A proline in the loop just beyond a helix stands at the centre of this site on the periplasmic ribose-binding protein RbsB of Klebsiella pneumoniae. The binder was a nanobody, numbered here sequentially along its chain. All structures and binding outcomes came from computation, and none from experiment.

Target sequence: MVFVGSDERESGTLQMEALAKLANYKGNVAIMIGNLTDAGALQRTKDVEQVVAKYPAMKVVQKQPANYSRSEGMDLMQNWTGNGEAIDIVAANNDEMAIGAAMALEKSQKKLLIGGSTPPRTG

Starting nanobody: QVQLQESGGGLVQAGGSLRLSCAASGRTFSIDTMGWFRQAPGKEREFVAAVSWSDGSTYNADSVKGRFTISRDNAKNTVSLQMNSLKPEDTAVYYCAARLKDEYAISGAAYWGQGTQVTVSS

The predicted pose of the binder on its target:
């Protein structure tokens, strides 16, 4: 399983570097964790945090599980927006949670960058 | 809190060099990362380079890679930007920025200096 861990770290790093570049290396990042007991999700989350830490105008402001679930990603995103969280970027550990976040913003006029395991999308 | 002061800006011919410096004061133990952004007239402020305060790792924007070198002096709480092979498109106000460690960060805001003008003539 060492091979899987290394691949997942590279994926989280590449994901967050792409998001950071699109955000002009500025903004508040929220992380949707796949599962707290999944080593791959924890490694991707650490990779995202490590990339954000490089850039003085970026910060992780939220980090919560959504369990690889589209519906939980949607609920989590609704909670964040309902609480008035200042989020500019959502980095999700997989596409399902990213899709859920995008669905939560369907009627919102706020523009966020949302990324899963595929290229970033504007939410 | 943290205050940042830039110095070293000026007028230089294309192909020339300048060295910018940024001194941090105040609660400097709270600093995690420092770096440089720049803003040309009519453009958004853009990232230039950063250095980690803990391990000294450096990161450069693609547009300046190979030409600019960021360095730090933890004893003086100073970050420097050596700018070589300057081009007219490097003309901008250069801002120092600092990020606090997570345990001291509030609302994710960076601390900014006042800026120093760099002008590269052809």
């Amino acid at each position: 399983m060492v091979f899987v861990g290394s691949d997942e770290r590279e994926s989280g790093t590449l994901q967050m570097e792409a998001l950071a570049k699109l955000a002009n290396y500025k903004g508040n990042v929220a992380i949707m964790i796949g599962n707290l007991t999944d080593a791959g999700a924890l490694q991707r989350t650490k990779d995202v945090e490590q990339v954000v830490a490089k850039y003085p105008a970026m910060k992780v402001v939220q980090k919560q599980p959504a369990n690889y679930s589209r519906s939980e990603g949607m609920d989590l995103m609704q909670n964040w927006t309902g609480n008035g969280e200042a989020i500019d970027i959502v980095a999700a550990n997989n596409d399902e949670m990213a899709i859920g976040a995008a669905m939560a913003l369907e009627k919102s006029q706020k523009k966020l960058l949302i990324g899963g395991s595929t290229p970033p999308r504007t939410g | 809190q943290v205050q940042l002061q830039e110095s070293g800006g000026g007028l230089v011919q294309a192909g020339g060099s300048l060295r910018l410096s940024c001194a941090a004061s105040g609660r400097t133990f709270s600093i995690d990362t420092m770096g440089w952004f720049r803003q040309a007239p009519g453009k958004e402020r853009e990232f230039v380079a950063a250095v980690s305060w803990s391990d000294g790792s450096t990161y450069n924007a693609d547009s300046v890679k190979g030409r600019f070198t960021i360095s730090r002096d933890n004893a003086k709480n100073t970050v420097s930007l050596q700018m070589n092979s300057l081009k007219p498109e490097d003309t901008a106000v250069y801002y120092c920025a600092a990020r606090l460690k997570d345990e001291y960060a509030i609302s994710g805001a960076a601390y900014w200096g006042q800026g120093t003008q760099v002008t590269v003539s052809s």

On the target, the proline, Pro56, lay between a helix ending in Val52, Ala53 and Lys54 and a strand beginning with Met58, Lys59 and Val60. A second loop, Asn24 to Lys26, completed the site. Each mutant was made from and compared with the reference, the best design up to that point.

## Mutant 1: R99M

The binder's Arg99, in CDR3, hydrogen-bonded to the backbone of target Ala53 and Met58 and packed against Ala53 and Pro56. With methionine there, the nanobody was a far poorer predicted binder. It could not be placed reliably on the target. Methionine is long and flexible but donates no side-chain hydrogen bonds, which probably accounted for the loss.

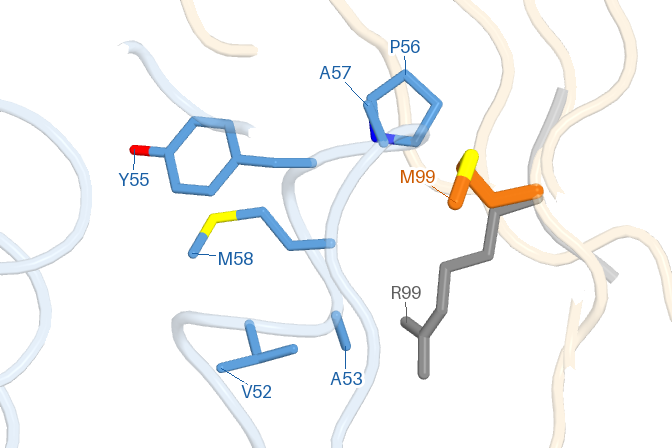
R99M laid onto the reference pose near target Ala53, Pro56 and Met58, with the old side chain gray, the new one orange and target residues blue. Each close-up shows one of several predicted models, with close polar atoms joined by dashes; the text follows the consensus of the predictions, so the two can differ.

## Mutant 2: R99S

Serine replaced the same arginine, which had bridged the target backbone on either side of Pro56. This mutant scored far below the reference. Its position on the target was uncertain. Serine can donate a hydrogen bond, but it was presumably too short to reach those backbone groups.

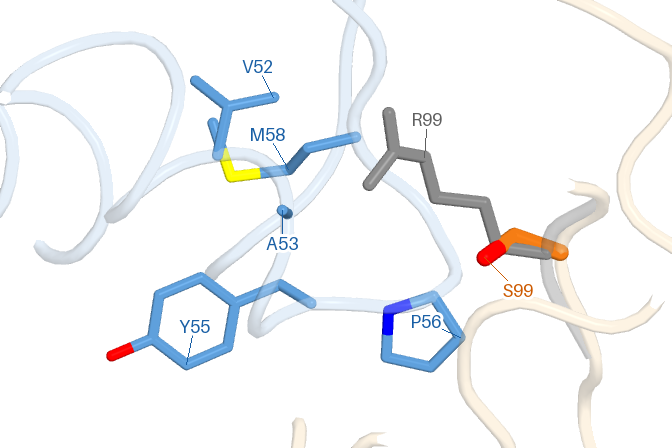
R99S superposed on the reference pose, with target Ala53, Pro56 and Met58.

## Mutant 3: Y59R and D102Y

In CDR2, Tyr59 rested against target Lys54, while Asp102 in CDR3 only grazed target Lys59. Changing both was expected to give a much weaker binder. No dependable pose emerged. The pair added positive charge beside one lysine and removed negative charge near another, so electrostatics may have contributed, although the changes were not separated.

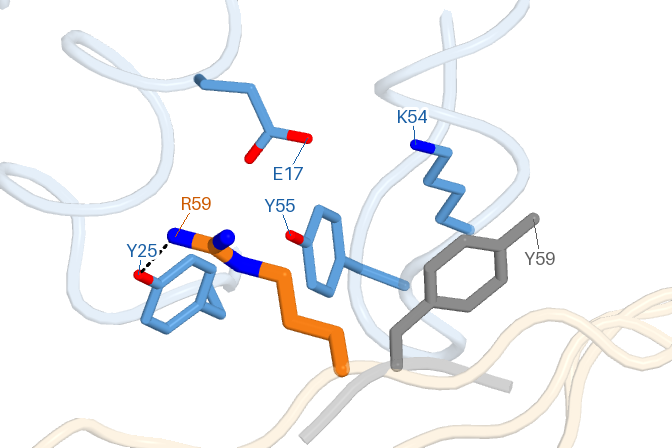
Y59R with target Glu17, Tyr25, Lys54 and Tyr55.

## Mutant 4: D32Y and A50T

Asp32 in CDR1 lay at the fringe of target Ala53, and Ala50 in CDR2 lightly touched target Lys54 and Pro56. The double mutant was a much poorer predicted binder. It had no convincing placement. Both new side chains were larger, and either could have crowded the end of the target helix.

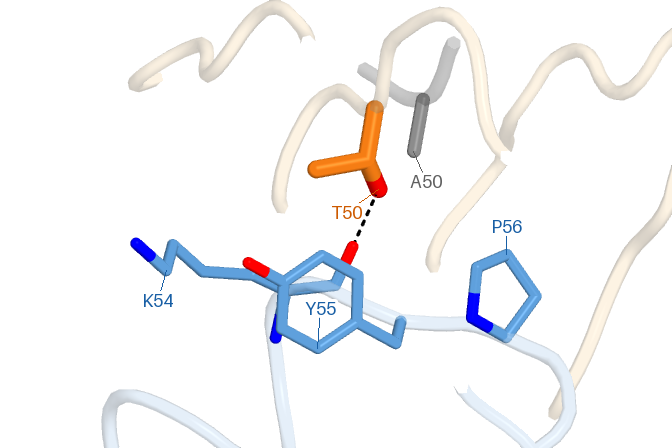
A50T beside target Lys54, Tyr55 and Pro56.

## Mutant 5: G108R

Gly108 in CDR3 made only marginal contact with target Asn28 and Lys59. Arginine at this position scored below the reference. The modelled complex was too uncertain to assign new contacts. A bulky cation near Lys59, or the loss of glycine's backbone freedom, may have been responsible.

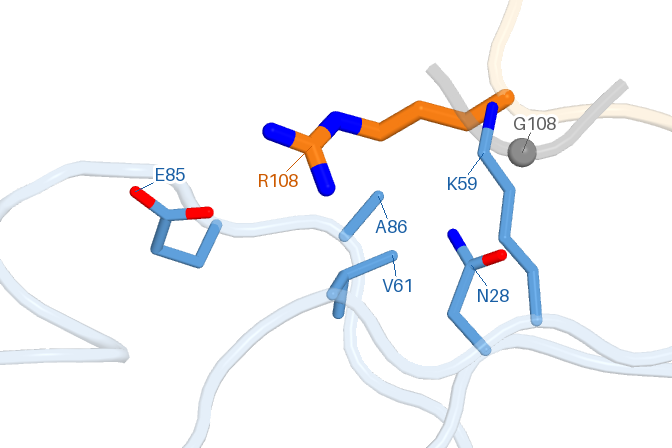
G108R with target Asn28, Lys59, Val61, Glu85 and Ala86.

## Mutant 6: D32G and D102I

These binder aspartates sat at the edge of the interface, Asp32 brushing target Ala53 and Asp102 brushing target Lys59. Predicted binding fell far below that of the reference. No reliable pose was found, and such slight original contacts did not explain so large a loss.

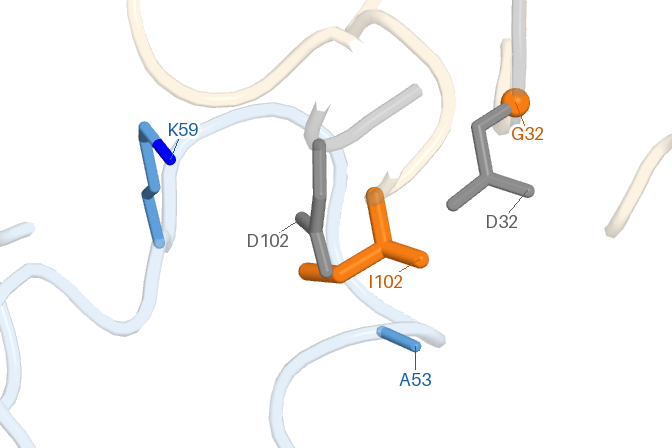
D32G and D102I laid onto the reference pose, near target Ala53 and Lys59.

## Mutant 7: Y59N and R99L

The binder's Tyr59 packed against target Lys54, and its Arg99 bonded to the backbone of target Ala53 and Met58. The mutant was expected to be a far weaker binder. Its placement remained unresolved. Leucine cannot supply arginine's hydrogen bonds, and losing Arg99 alone had already been costly, so the effect of Y59N could not be read.

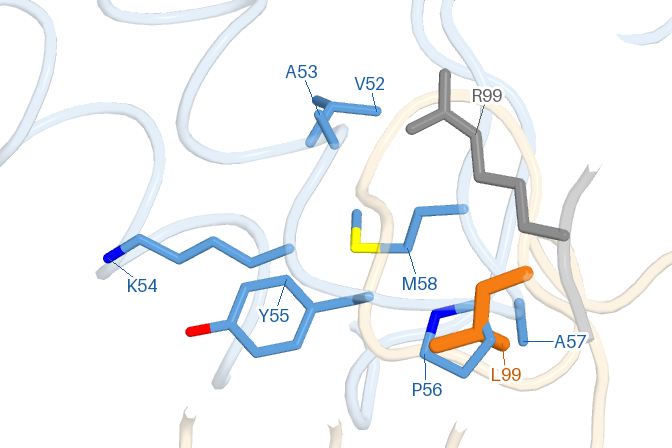
R99L superposed on the reference pose, with target residues Val52 to Met58.

## Mutant 8: A97I

Ala97, at the base of CDR3, set its methyl group against target Pro56. Isoleucine made the nanobody a better predicted binder, and this mutant became the reference. Ile97 reached target Ala57 as well as Pro56. Elsewhere, the binder's Ala50 settled against Pro56, its Arg99 gained a hydrogen bond to the backbone of target Tyr55, and its Ile106 met target Val60. The branched hydrocarbon probably filled spare room over the nonpolar tip of the loop and helped seat its neighbours.

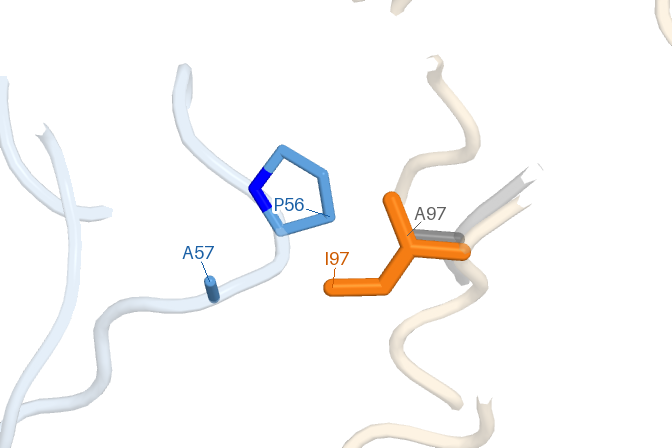
A97I against target Pro56 and Ala57.

## Mutant 9: A50M

In the new reference, the binder's Ala50 packed against target Pro56. The methionine mutant scored far lower. Met50 touched target Lys54, Tyr55 and Pro56, so wider contact did not mean a better fit. The long side chain may have been forced into a space suited to a small one.

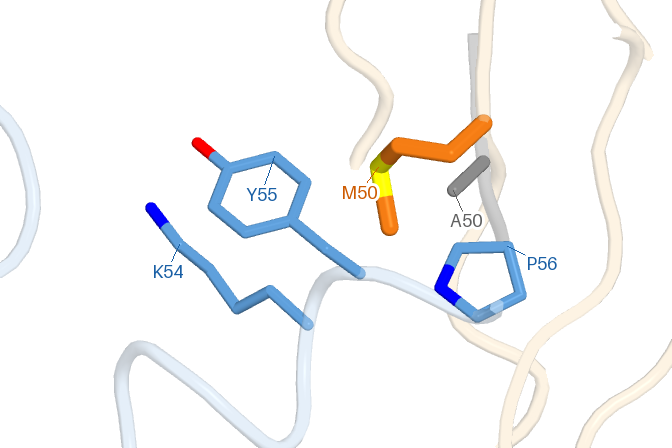
A50M with target Lys54, Tyr55 and Pro56.

## Mutant 10: M34S and A50G

Met34 in CDR1 scarcely reached target Pro56, whereas the binder's Ala50 lay against it. Shortening both gave a poorer predicted binder. Ser34 remained marginal, and Gly50 kept no consistent contact with the target. Lost packing was one possible cause. Another was a loosened nanobody core, into which this methionine usually points.

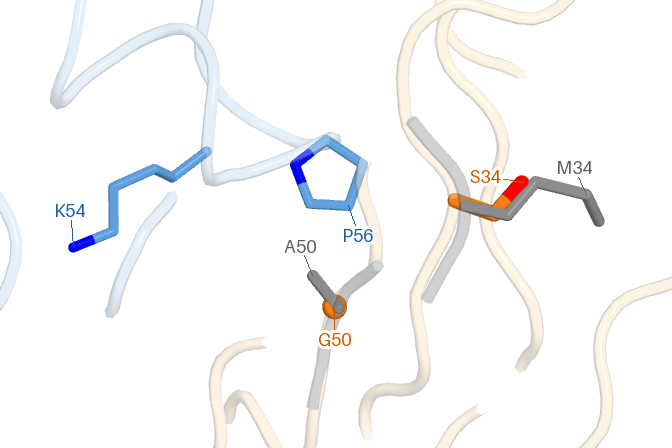
A50G and M34S near target Lys54 and Pro56.

## Mutant 11: A50E and I106L

The binder's Ala50 contacted target Pro56, and Ile106 in CDR3 contacted target Val60. A much weaker binder was expected from this pair. The complex could not be modelled with confidence. Burying a large, charged glutamate beside the proline seemed the likelier problem, but a poor fit of leucine was not excluded.

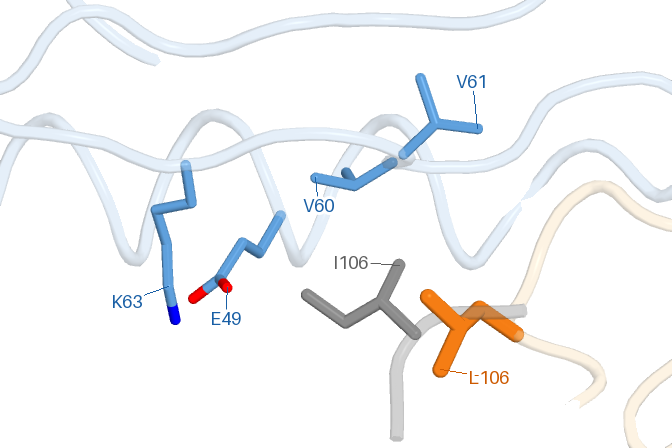
I106L laid onto the reference pose, with target Glu49, Val60, Val61 and Lys63.

## Mutant 12: A50S and S107G

Ala50, the binder's contact with target Pro56, was changed together with Ser107 in CDR3, which skimmed target Lys59. The mutant scored above the reference and replaced it, carrying A97I forward. Ser50 kept the proline contact and added a hydrogen bond to the backbone of target Lys54. Gly107 still hardly touched Lys59, but neighbouring Ile106 now also packed against target Glu49, Val52 and Ala53. Serine may have offered a donor with little added bulk, while glycine may have let CDR3 settle against the helix. Neither change was tested alone.

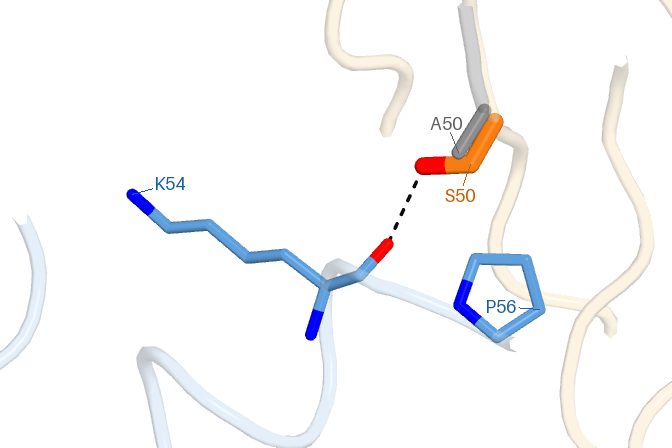
A50S beside target Lys54 and Pro56.

## Mutant 13: G35F and I97L

Gly35 in CDR1 was barely in contact with target Pro56, and the binder's Ile97 covered target Pro56 and Ala57. This combination was a far poorer predicted binder. The nanobody adopted a different pose, in which Phe35 and Leu97 both touched Pro56 but Leu97 missed Ala57. The new ring may have displaced the proline, though leucine's different branching could also have mattered.

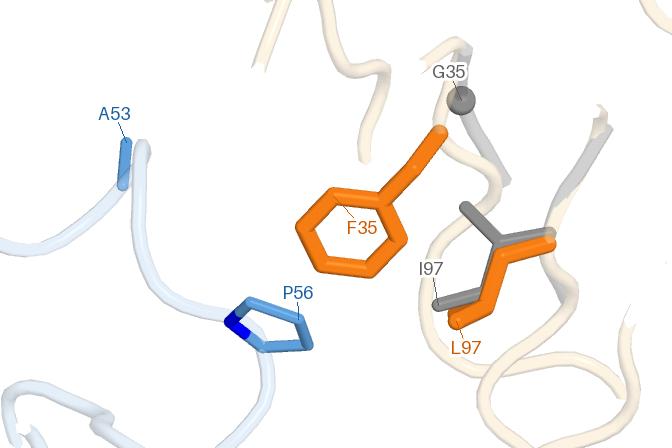
I97L and G35F near target Ala53 and Pro56, with the reference laid onto the new pose.

## Mutant 14: I97F

Here the binder's Ile97, packed against target Pro56 and Ala57, was changed alone. Phenylalanine scored far below the reference. No trustworthy pose was obtained. The space that accepted isoleucine was probably too small or differently shaped for a rigid aromatic ring.

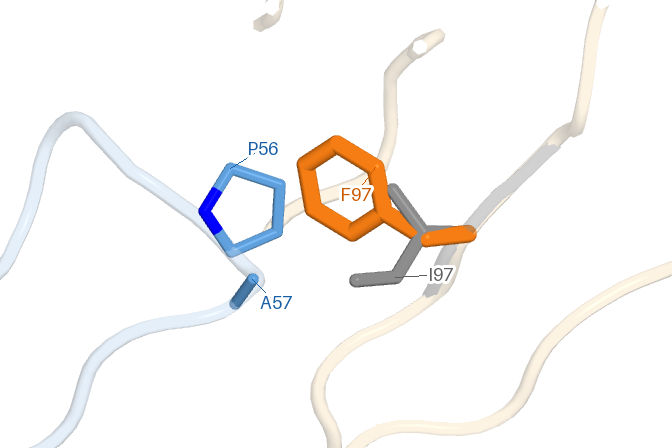
I97F superposed on the reference pose, with target Pro56 and Ala57.

## Mutant 15: R99H

By this stage the binder's Arg99 hydrogen-bonded to the backbone of target Val52, Ala53, Tyr55 and Met58, and packed against Ala53 and Pro56. The histidine mutant was expected to be a weaker binder. His99 retained only the Pro56 contact. The binder's Arg45 and Gly108 gained backbone hydrogen bonds with target Asn24 and Lys59, respectively, but its Glu44 lost a bond to Asn24 and its Ile106 left target Glu49 and Val52. Histidine apparently could cover the proline but lacked the reach to bridge the surrounding backbone.

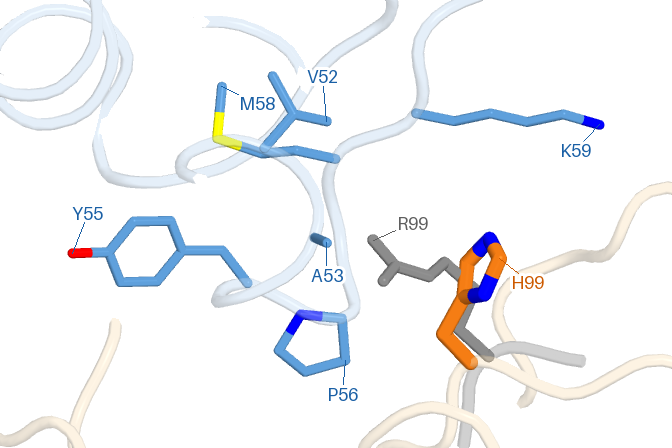
R99H with target Val52, Ala53, Tyr55, Pro56, Met58 and Lys59.

## Mutant 16: T33V

Thr33 in CDR1 hydrogen-bonded to the backbone of target Ala53 and packed against Pro56. Valine left predicted binding essentially unchanged, and the reference was retained. Val33, of similar shape, kept the packing without the hydrogen bond. That bond seemed to add little, perhaps because Arg99 also engaged the Ala53 backbone.

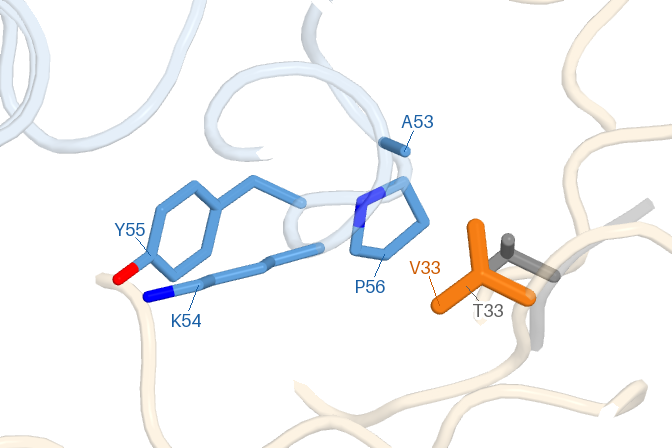
T33V beside target Ala53, Lys54, Tyr55 and Pro56.

## Mutant 17: S50N and R99K

The binder's Ser50 bonded to the backbone of target Lys54 and touched Pro56, while its Arg99 bridged the target backbone from Val52 to Met58. The mutant scored far below the reference. It yielded no secure pose. Lysine keeps the charge but lacks arginine's flat spread of donors, and asparagine is bulkier than serine. Either difference could have disrupted the fit.

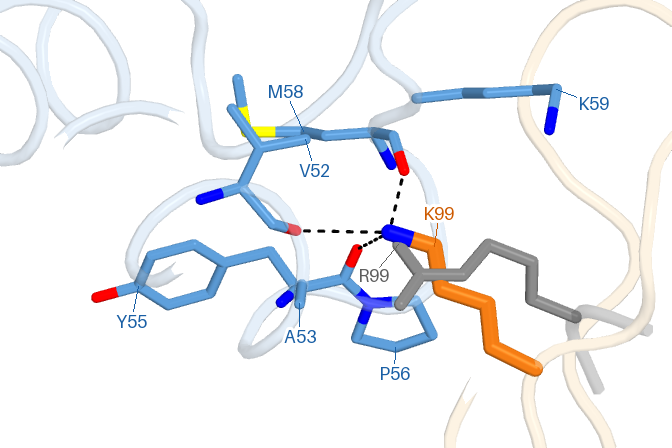
R99K with target Val52, Ala53, Tyr55, Pro56, Met58 and Lys59.

## The resulting design

The best design was mutant 12, carrying A50S, A97I and S107G. It was a far better predicted binder than the starting nanobody, and its interface was modelled with confidence.

Final sequence: QVQLQESGGGLVQAGGSLRLSCAASGRTFSIDTMGWFRQAPGKEREFVASVSWSDGSTYNADSVKGRFTISRDNAKNTVSLQMNSLKPEDTAVYYCIARLKDEYAIGGAAYWGQGTQVTVSS

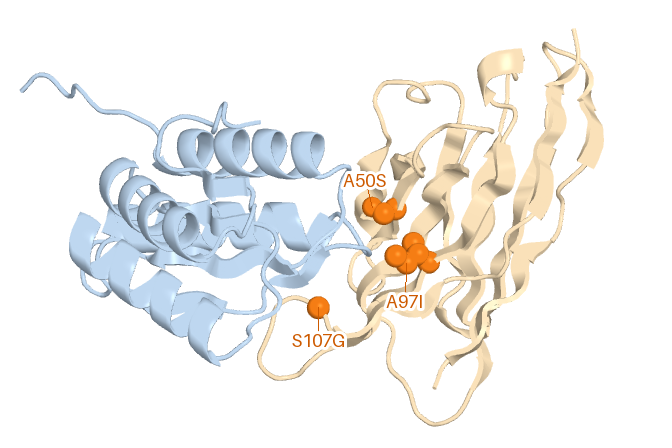
The final complex, with the target pale blue, the binder pale orange and the side chains that differ from the start as orange spheres.

## What the predictions favored

The predictions favored a close-fitting cup around target Pro56, with hydrogen bonds to the adjacent backbone. Binder position 99 called for arginine, whose guanidinium group suited the carbonyls exposed at a helix end, and every mutant lacking it fared worse. Position 97 did best with isoleucine over Pro56 and Ala57. Position 50 favored a small side chain, with serine best in combination with Gly107. At position 33, threonine and valine served about equally.

Around this core, the binder's Ile106 packed against target Glu49, Val52, Ala53 and Val60, and its Tyr59 against Lys54. Framework residues Phe37, Phe47 and Trp112, none of them varied, together covered target Tyr25, Lys26, Tyr55 and Ala57.

The changes to avoid were replacement of Arg99, phenylalanine at 97, long side chains at 50 and arginine at 108. Changes at positions 32, 34, 35, 59, 102 and 106 appeared only in pairs that scored lower, so they warranted caution, but their individual effects remained unknown.